The surface in question, on a DksA C4-type domain-containing protein from an Armatimonadota bacterium, runs from a helical region across a long loop rich in acidic residues to a short strand. The binder designed to cover it is a nanobody.

Target sequence: MREDAPKLRARLLELAQVQKNRHLSEAELWEAADILRALGKESAAQEAEAAALRQRARELLSSPDATFTLGDEADNIDVFYCRECGREINRATAEKHYYYCPECHAKLGEQA

Starting nanobody: EVQLVESGGGLVQAGGSLRLSCVASGISSSSYLMAWYRQPPGNERDWVATIYGRPLFYADSVKGRFTVSRDNAKNTLYLQMNSLEPEDTATYYCWDDYYRIWGQGTLVTVSS

Co-folded model of the target and the binder:
Amino acid sequence: MREDAPKLRARLLELAQVQKNRHLSEAELWEAADILRALGKESAAQEAEAAALRQRARELLSSPDATFTLGDEADNIDVFYCRECGREINRATAEKHYYYCPECHAKLGEQA
Amino acid sequence: EVQLVESGGGLVQAGGSLRLSCVASGISSSSYLMAWYRQPPGNERDWVATIYGRPLFYADSVKGRFTVSRDNAKNTLYLQMNSLEPEDTATYYCWDDYYRIWGQGTLVTVSS
């Protein structure tokens, strides 16, 4: 048993309260993942890691000053998945909606 | 039964180059969101790069030196690392967001 487990659980509760009012930052999600793994909650840690990667992608694609490099066109992907819900979408839909499905993309706009 | 296997790591002198591969097996479709992270010895994980469909994103510390590419026919994500510095020493991991898995990692050691 970790001697600092009560402190770790208290920090998780604090992050959960923050999440009621806003999205956690990527750093906060990585912190949550590290805490969960330290407490032996491997499955929950992996979900927090996935959330952290998705949060970084959201922040990078949503920045008004974002610059990015387009990837090589050797990629022939015809099937894409919504960044939020995982729904299958085609290339045209993905490129139009920043790799969200139309429904999730619209909800992002409502929150902004 | 989905697995990611990183390879291509090794010992290299500063200024050298390496190409890492991340081969996905047991998948039925290519993931649109994959990433490279690294963990330097004794330090926390460090984001390196993200591919999100066509857009590529790089950490500031690797921009201009590292290049991500993808070969969907081989289900392989690559990381071309040039102008390597001792600070690049780390175990490099790839992440697949759809299956929510890490690979086992490949160690890169850069000596000066």
């Amino acid at each position: 048993m970790r001697e600092d487990a009560p402190k770790l659980r208290a920090r998780l509760l604090e992050l959960a309260q923050v999440q009621k009012n806003r999205h956690l930052s990527e750093a906060e999600l990585w912190e949550a993942a590290d805490i969960l793994r330290a407490l032996g909650k491997e499955s929950a840690a992996q979900e927090a890691e996935a959330a952290a990667l998705r949060q970084r992608a959201r922040e990078l694609l949503s920045s008004p000053d974002a610059t990015f490099t387009l990837g090589d066109e050797a990629d022939n992907i015809d099937v894409f998945y919504c960044r939020e819900c995982g729904r299958e979408i085609n290339r045209a839909t993905a490129e139009k909606h920043y790799y969200y499905c139309p429904e999730c993309h619209a909800k992002l706009g409502e929150q902004a | 039964e989905v697995q990611l296997v990183e390879s291509g790591g090794g010992l290299v002198q500063a200024g050298g180059s390496l190409r890492l591969s991340c081969v996905a097996s047991g998948i039925s479709s290519s993931s649109y969101l994959m990433a490279w992270y690294r963990q330097p010895p004794g330090n926390e994980r460090d984001w390196v790069a993200t591919i999100y469909g066509r857009p590529l994103f790089y950490a500031d510390s690797v921009k201009g030196r590292f290049t991500v590419s993808r070969d969907n026919a081989k289900n392989t994500l690559y990381l071309q690392m040039n102008s390597l510095e001792p600070e690049d020493t780390a175990t490099y991991y790839c992440w697949d967001d759809y299956y929510r898995i890490w690979g086992q990692g490949t160690l890169v050691t850069v000596s000066s």

All structures and binding outcomes here are computational estimates, and none has been measured. Residues are numbered sequentially along each chain, not by an antibody scheme. Every mutation is in the binder, and each step is made on the running best and compared with it.

Q: The starting design has no reliable placement on the target, so its contacts are unknown. What do S29R and L33T, both in CDR1, do to it?

A: The pair is predicted to be deleterious. The variant has no reliable placement either, so no contact explains the result.

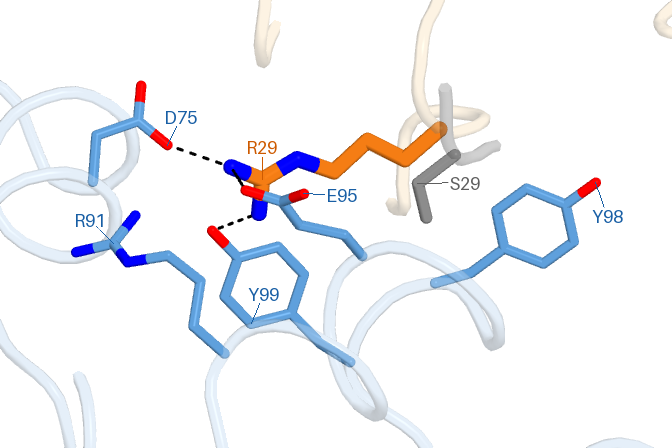
S29R is shown near target Asp75, Arg91 and Glu95, with the old binder laid onto the new pose, the old side chain gray, the new one orange and target residues blue. These views use one predicted model apiece and draw its polar contacts as dashes; the text counts only contacts that most of the models share.

Q: What if two tyrosines are replaced, by Y32V in CDR1 and Y52E in CDR2?

A: This is also predicted to be deleterious. Two aromatic rings are lost, but what they might have touched is unknown.

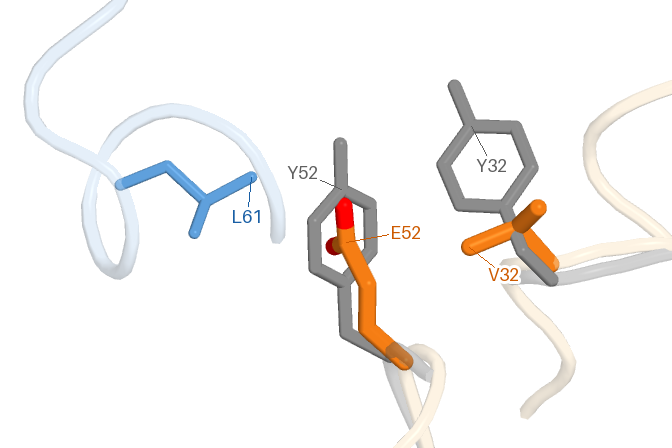
Y52E and Y32V are overlaid near target Leu61.

Q: How does the design fare with two glutamines, from T50Q in CDR2 and D97Q in CDR3?

A: The predicted effect is deleterious. One side chain lengthens and the other loses its charge, and the binder's position stays uncertain.

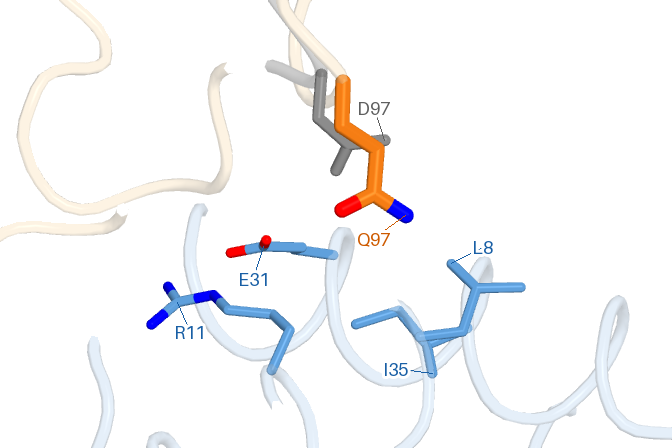
An overlay shows D97Q with target Arg11, Glu31 and Ile35.

Q: What comes of S29A in CDR1 with R54H in CDR2?

A: Removing the hydroxyl and trading arginine for a shorter, mostly uncharged ring is predicted to be deleterious. There is no dependable complex to show why.

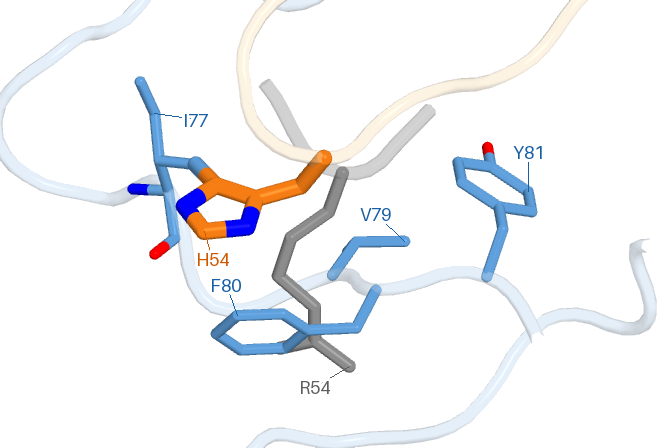
R54H is overlaid beside target Ile77, Val79, Phe80 and Tyr81.

Q: And two beta-branched residues, from S29I in CDR1 and Y52T in CDR2?

A: Together they are predicted to be deleterious, and the docking remains unresolved.

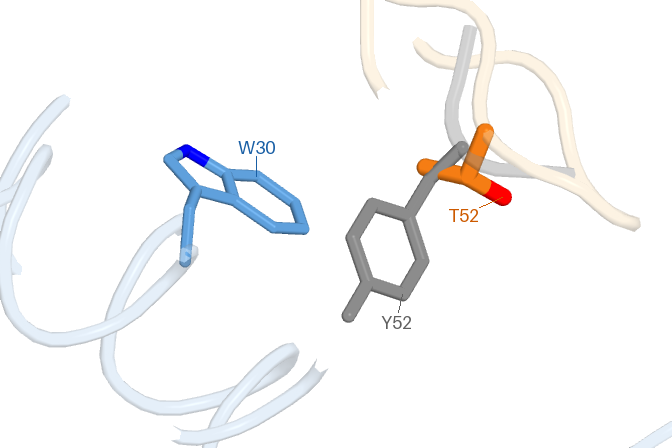
An overlay shows Y52T near target Trp30.

Q: What happens with Y52R and F57P, both in CDR2?

A: Exchanging these aromatics for a charge and a backbone-restricting proline is predicted to be deleterious. Again no contacts can be trusted, and the starting design remains the running best.

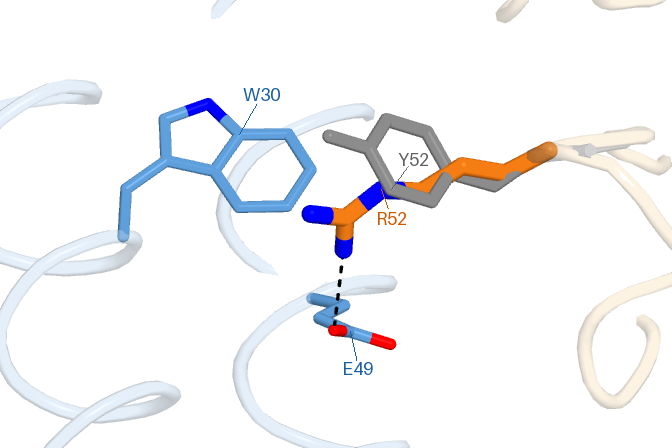
Y52R is overlaid near target Trp30 and Glu49.

Q: What about R54K and L56Y, at two other CDR2 positions with no known contacts?

A: This step is predicted to be strongly beneficial and becomes the running best. The binder now has a well-defined placement. Its Lys54 makes a backbone-to-backbone hydrogen bond with target Gly71 and rests against target Glu73. Its Tyr56 pairs backbones with target Thr69, lies on target Gly71 and hydrogen bonds to the backbone of target Asp72.

CDR2 thus runs along the target loop much like a neighboring strand. Glycine leaves the backbone exposed, which may suit a flat ring with a polar tip, although the two mutations cannot be credited separately.

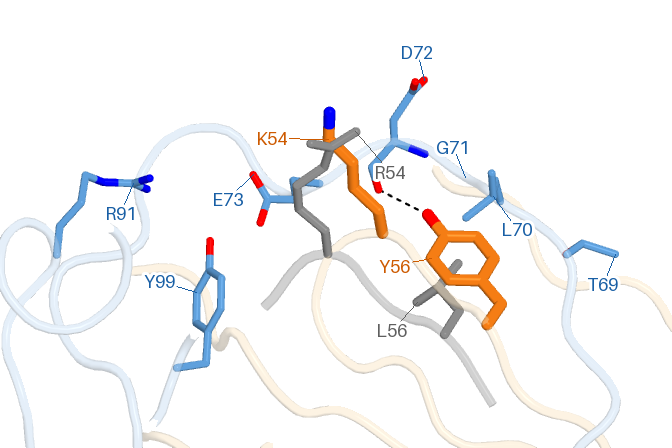
R54K and L56Y appear beside the target loop from Thr69 to Glu73.

Q: Binder Tyr32 in CDR1 now contacts target Ile77 and Phe80, while binder Tyr56 lies along the loop. What do Y32P and Y56L do?

A: They are predicted to be strongly deleterious, and the defined placement disappears. Restoring leucine removes the ring and hydroxyl at position 56, but proline may also distort CDR1, so either could be responsible.

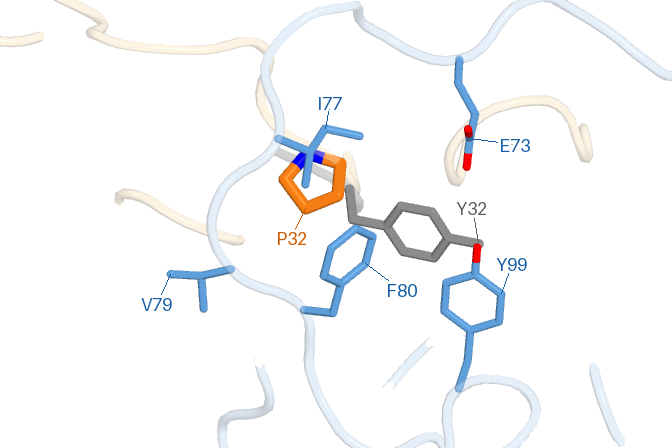
Y32P is laid onto the earlier pose near target Ile77, Val79 and Phe80.

Q: In CDR2, Gly53 only grazes target Asp72 and Glu73, and Pro55 sits against target Phe68. What follows from G53V and P55L?

A: The pair is predicted to be beneficial and is carried forward. Binder Val53 reaches target Glu73, Phe80 and Tyr99, while binder Leu55 keeps the contact with target Phe68. Valine plausibly fills space that glycine leaves empty, though leucine may contribute too.

Nearby contacts shift. Binder Tyr52 gains target Tyr99 but loses a hydrogen bond to the backbone of target Tyr81. Binder Tyr58 gives up its backbone bond with target Thr67 and its contact with target Phe68, and binder Lys63 now hydrogen bonds to that threonine.

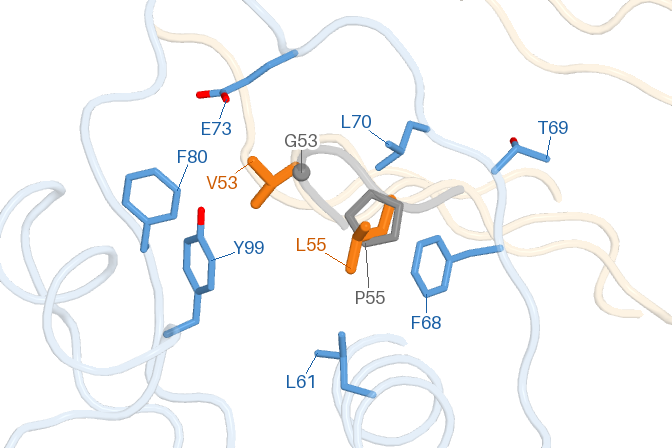
P55L and G53V are shown with target Phe68, Glu73, Phe80 and Tyr99.

Q: In CDR1, Ser29 touches and hydrogen bonds to target Asp78, and Tyr32 lies against target Ile77, Phe80 and Tyr81. How do S29N and Y32M fare?

A: The predicted effect is beneficial, and both join the running best. Binder Asn29 hydrogen bonds to the backbone of target Asp78, and binder Met32 keeps target Phe80 and Tyr81 while letting go of Ile77. Flexible methionine may fit the two rings more comfortably, or the new hydrogen bond may be better placed; the contacts alone do not settle it.

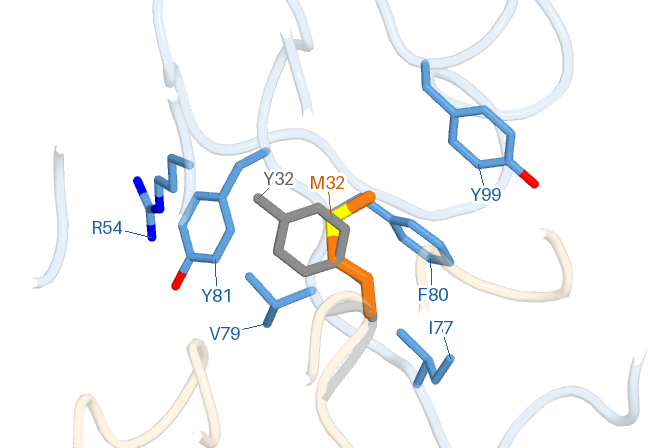
Y32M is shown among target Ile77, Phe80 and Tyr81.

Q: Thr50 in CDR2 meets target Leu60, and Tyr98 in CDR3 meets target Val79. What if both grow, through T50Y and Y98W?

A: The enlargement is predicted to be strongly deleterious. Binder Tyr50 now contacts target Leu53 and Arg56 and hydrogen bonds to that leucine's backbone, while binder Trp98 only brushes target Arg87. Binder Asn29 loses its hydrogen bond, and binder Tyr37 parts from target Trp30. The added bulk probably shifts the binder, so that new contacts come at the cost of established ones.

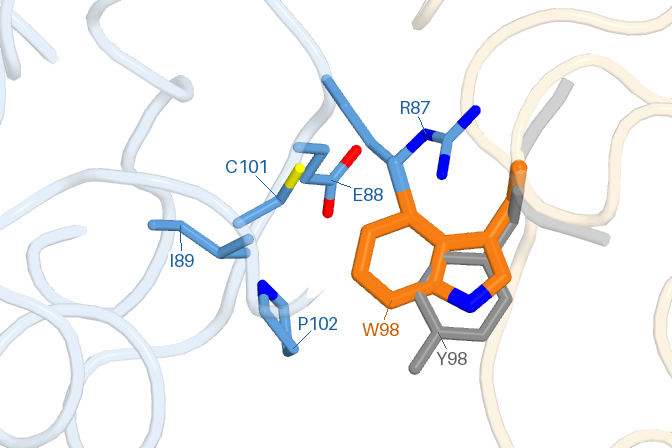
Y98W is overlaid on the new pose near target Arg87, Glu88 and Ile89.

Q: Binder Tyr56 follows target Thr69, Gly71 and Asp72, and its neighbor Phe57 nestles among target Leu60, Leu61, Ala66 and Phe68. What do Y56W and F57V bring?

A: A strongly deleterious effect is predicted, with no reliable docking left. Valine is probably too short for the hydrophobic patch, and tryptophan may not reproduce tyrosine's fit on the loop.

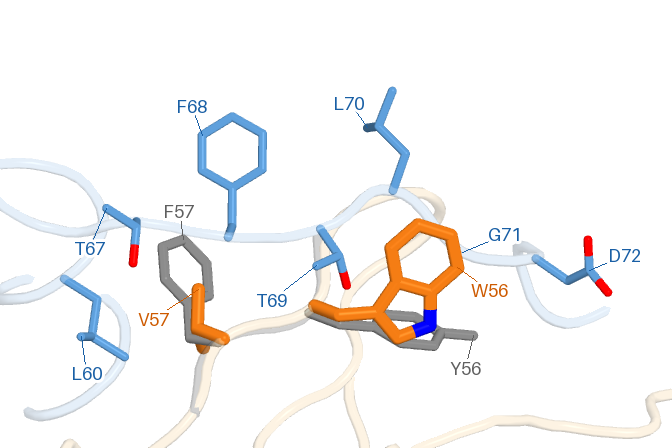
F57V and Y56W are laid onto the earlier pose near target Leu60, Phe68 and Gly71.

Q: Ser30 in CDR1 hydrogen bonds to the backbones of target Asp75 and Asn76, while its neighbor Ser31 skims target Ile77. What is the effect of S30F and S31I?

A: They are predicted to be strongly deleterious. Binder Phe30 lies against target Ala74, Asn76 and Ile77 without serine's hydrogen bonds, and binder Ile31 still makes only slight contact. Binder Asn29 also loses its bond.

Binder Val53 gains contact with target Phe80, and binder Arg100 forms a salt bridge with target Glu47, but these do not compensate. This polar stretch of loop seems to prefer hydrogen bonds to hydrophobic cover.

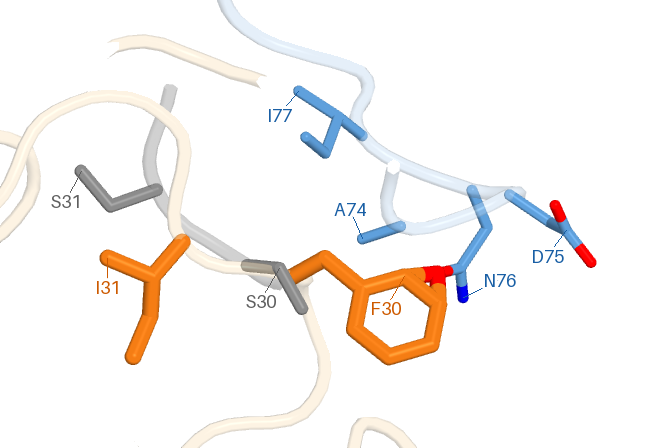
S30F and S31I appear beside target Ala74, Asp75, Asn76 and Ile77.

Q: With binder Ser30 bonded to that loop and binder Leu55 against target Phe68, what do S30G and L55Y do?

A: This step is predicted to be strongly deleterious. Binder Tyr55 reaches target Leu70 as well as Phe68, but binder Gly30 holds no lasting contact. The same two gains appear as in the previous step, while binder Asn29 loses its bond, binder Val53 leaves target Tyr99, and binder Arg70 no longer rests on target Asp72. The recurring loss at Asn29 suggests that serine helps hold CDR1 in place, though neither step changes it alone.

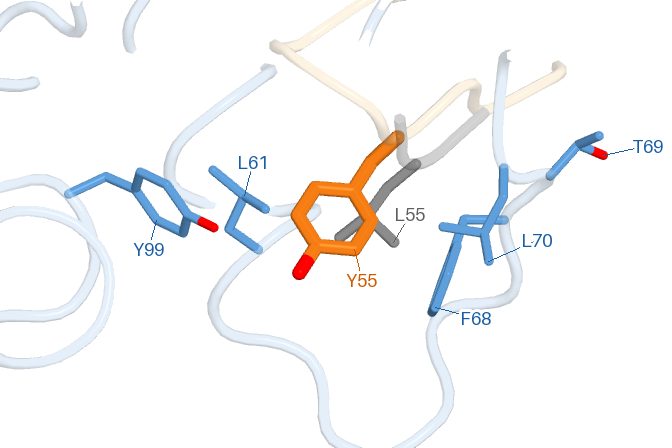
L55Y is shown with target Leu61, Phe68 and Leu70.

Q: Phe57 in CDR2 occupies the hydrophobic patch, and its neighbor Tyr58 hardly reaches target Thr69. How do F57D and Y58F turn out?

A: The prediction is strongly deleterious, and the binder's placement becomes uncertain. Burying a carboxylate among leucines is costly, which makes F57D a likelier cause than the loss of a peripheral hydroxyl.

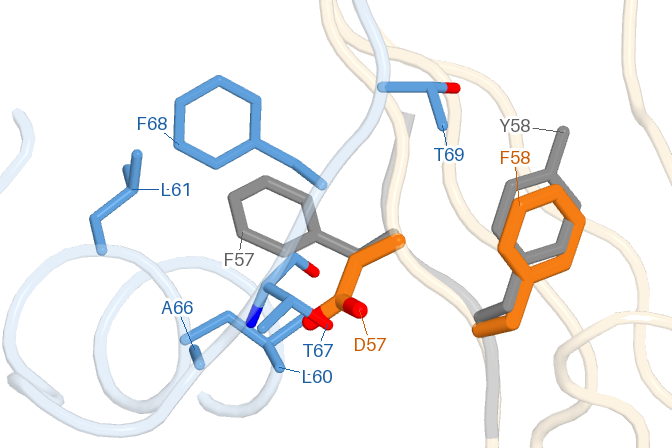
F57D and Y58F are laid onto the earlier pose near target Leu60, Leu61, Phe68 and Thr69.

Q: Binder Tyr56 lies on target Gly71, and Asp97 in CDR3 forms a salt bridge with target Arg54. What about Y56K with D97E?

A: These are predicted to be strongly deleterious, leaving no dependable complex. Lysine lacks the flat ring, even if its charge suits an acidic loop, and glutamate's extra carbon may misplace the salt bridge.

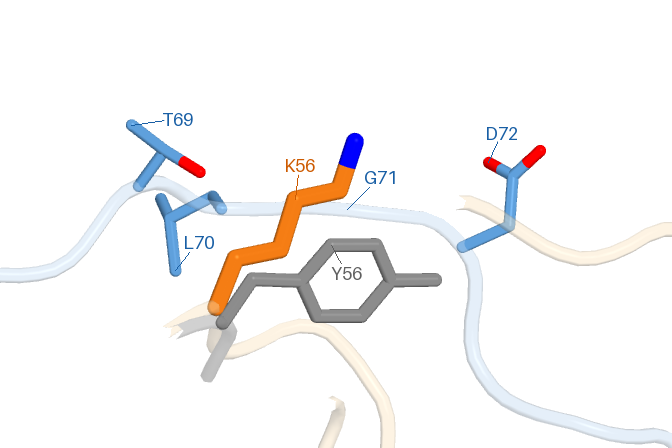
Y56K is laid onto the earlier pose beside target Thr69 to Asp72.

Q: Binder Ser30 bonds to target Asp75 and Asn76, and binder Leu55 touches target Phe68. What results from S30I and L55V?

A: The result is predicted to be strongly deleterious, and the docking is unresolved. Isoleucine has no hydroxyl to offer the loop and valine has less reach than leucine, so both may contribute.

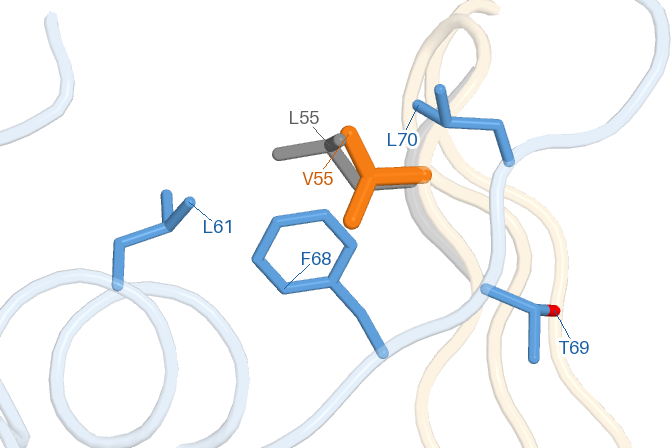
L55V is laid onto the earlier pose near target Leu61, Phe68 and Leu70.

Q: Tyr52 in CDR2 contacts target Leu61 and Tyr99, and binder Asp97 pairs with target Arg54. What happens with Y52E and D97H?

A: Together they are predicted to be strongly deleterious, with no trustworthy placement. Glutamate would put a charge against a largely hydrophobic surface, and histidine removes the arginine's negative partner.

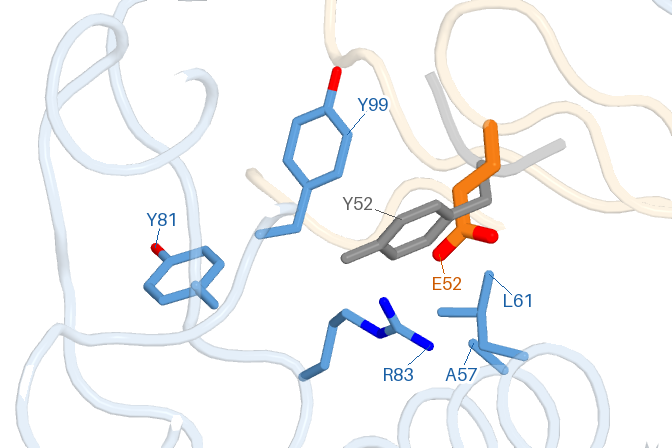
Y52E is laid onto the earlier pose near target Leu61, Tyr81 and Tyr99.

Q: Binder Ser30 sits at target Asp75 and Asn76, and binder Phe57 in the patch around target Leu60 and Phe68. How does the design respond to S30E and F57L?

A: The pair is predicted to be strongly deleterious, and the binder has no clear position. Glutamate may be repelled by the acidic loop, and leucine, though hydrophobic, may fill the patch less well than a ring.

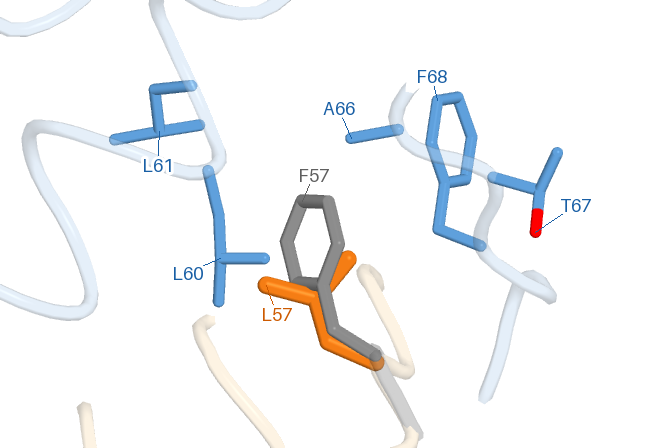
F57L is laid onto the earlier pose among target Leu60, Leu61, Ala66 and Phe68.

The overall best design carries S29N, Y32M, G53V, R54K, P55L and L56Y, a set predicted to be strongly beneficial relative to the start and to give a well-defined interface.

Final sequence: EVQLVESGGGLVQAGGSLRLSCVASGISNSSMLMAWYRQPPGNERDWVATIYVKLYFYADSVKGRFTVSRDNAKNTLYLQMNSLEPEDTATYYCWDDYYRIWGQGTLVTVSS

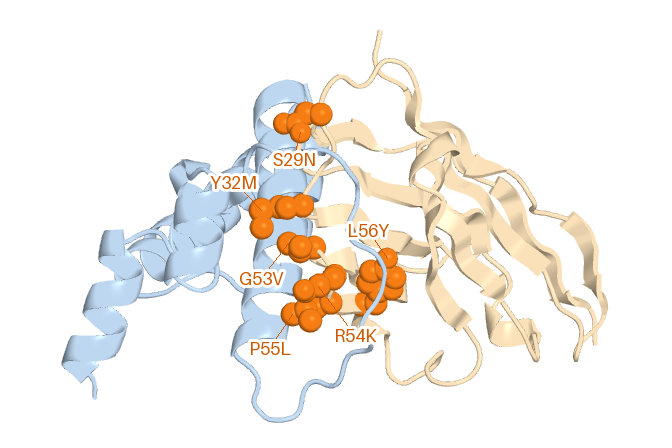
The whole final complex is shown with the target pale blue, the binder pale orange and the side chains that differ from the start as orange spheres.

Because the mutations come in pairs, the preferences at single positions are inferences. The predictions favor a CDR2 that pairs its backbone with target Thr69 and Gly71, through binder Tyr56 and Lys54. Around that pairing they favor hydrophobic side chains on the binder: Phe57 in the patch of target Leu60, Leu61, Ala66 and Phe68, with Tyr52, Val53 and Leu55 extending the cover to target Tyr99.

In CDR1, they favor small polar residues, Asn29 and Ser30, that hydrogen bond to the acidic loop's backbone, and a flexible hydrophobic Met32 against target Phe80 and Tyr81. In CDR3, they favor keeping the short acidic Asp97 opposite target Arg54 and Tyr98 on target Val79. Binder Tyr37, Arg45, Trp47, Trp95 and Trp102 cover the target's helices in the model, though no step tests them.

The predictions argue against removing the rings at binder positions 52 and 57, replacing Tyr56, Ser30 or Asp97, and adding bulk at positions 50 and 98 together. Above all, they favor preserving the hydrogen bonds to the target loop's backbone over gaining side-chain contact at their expense.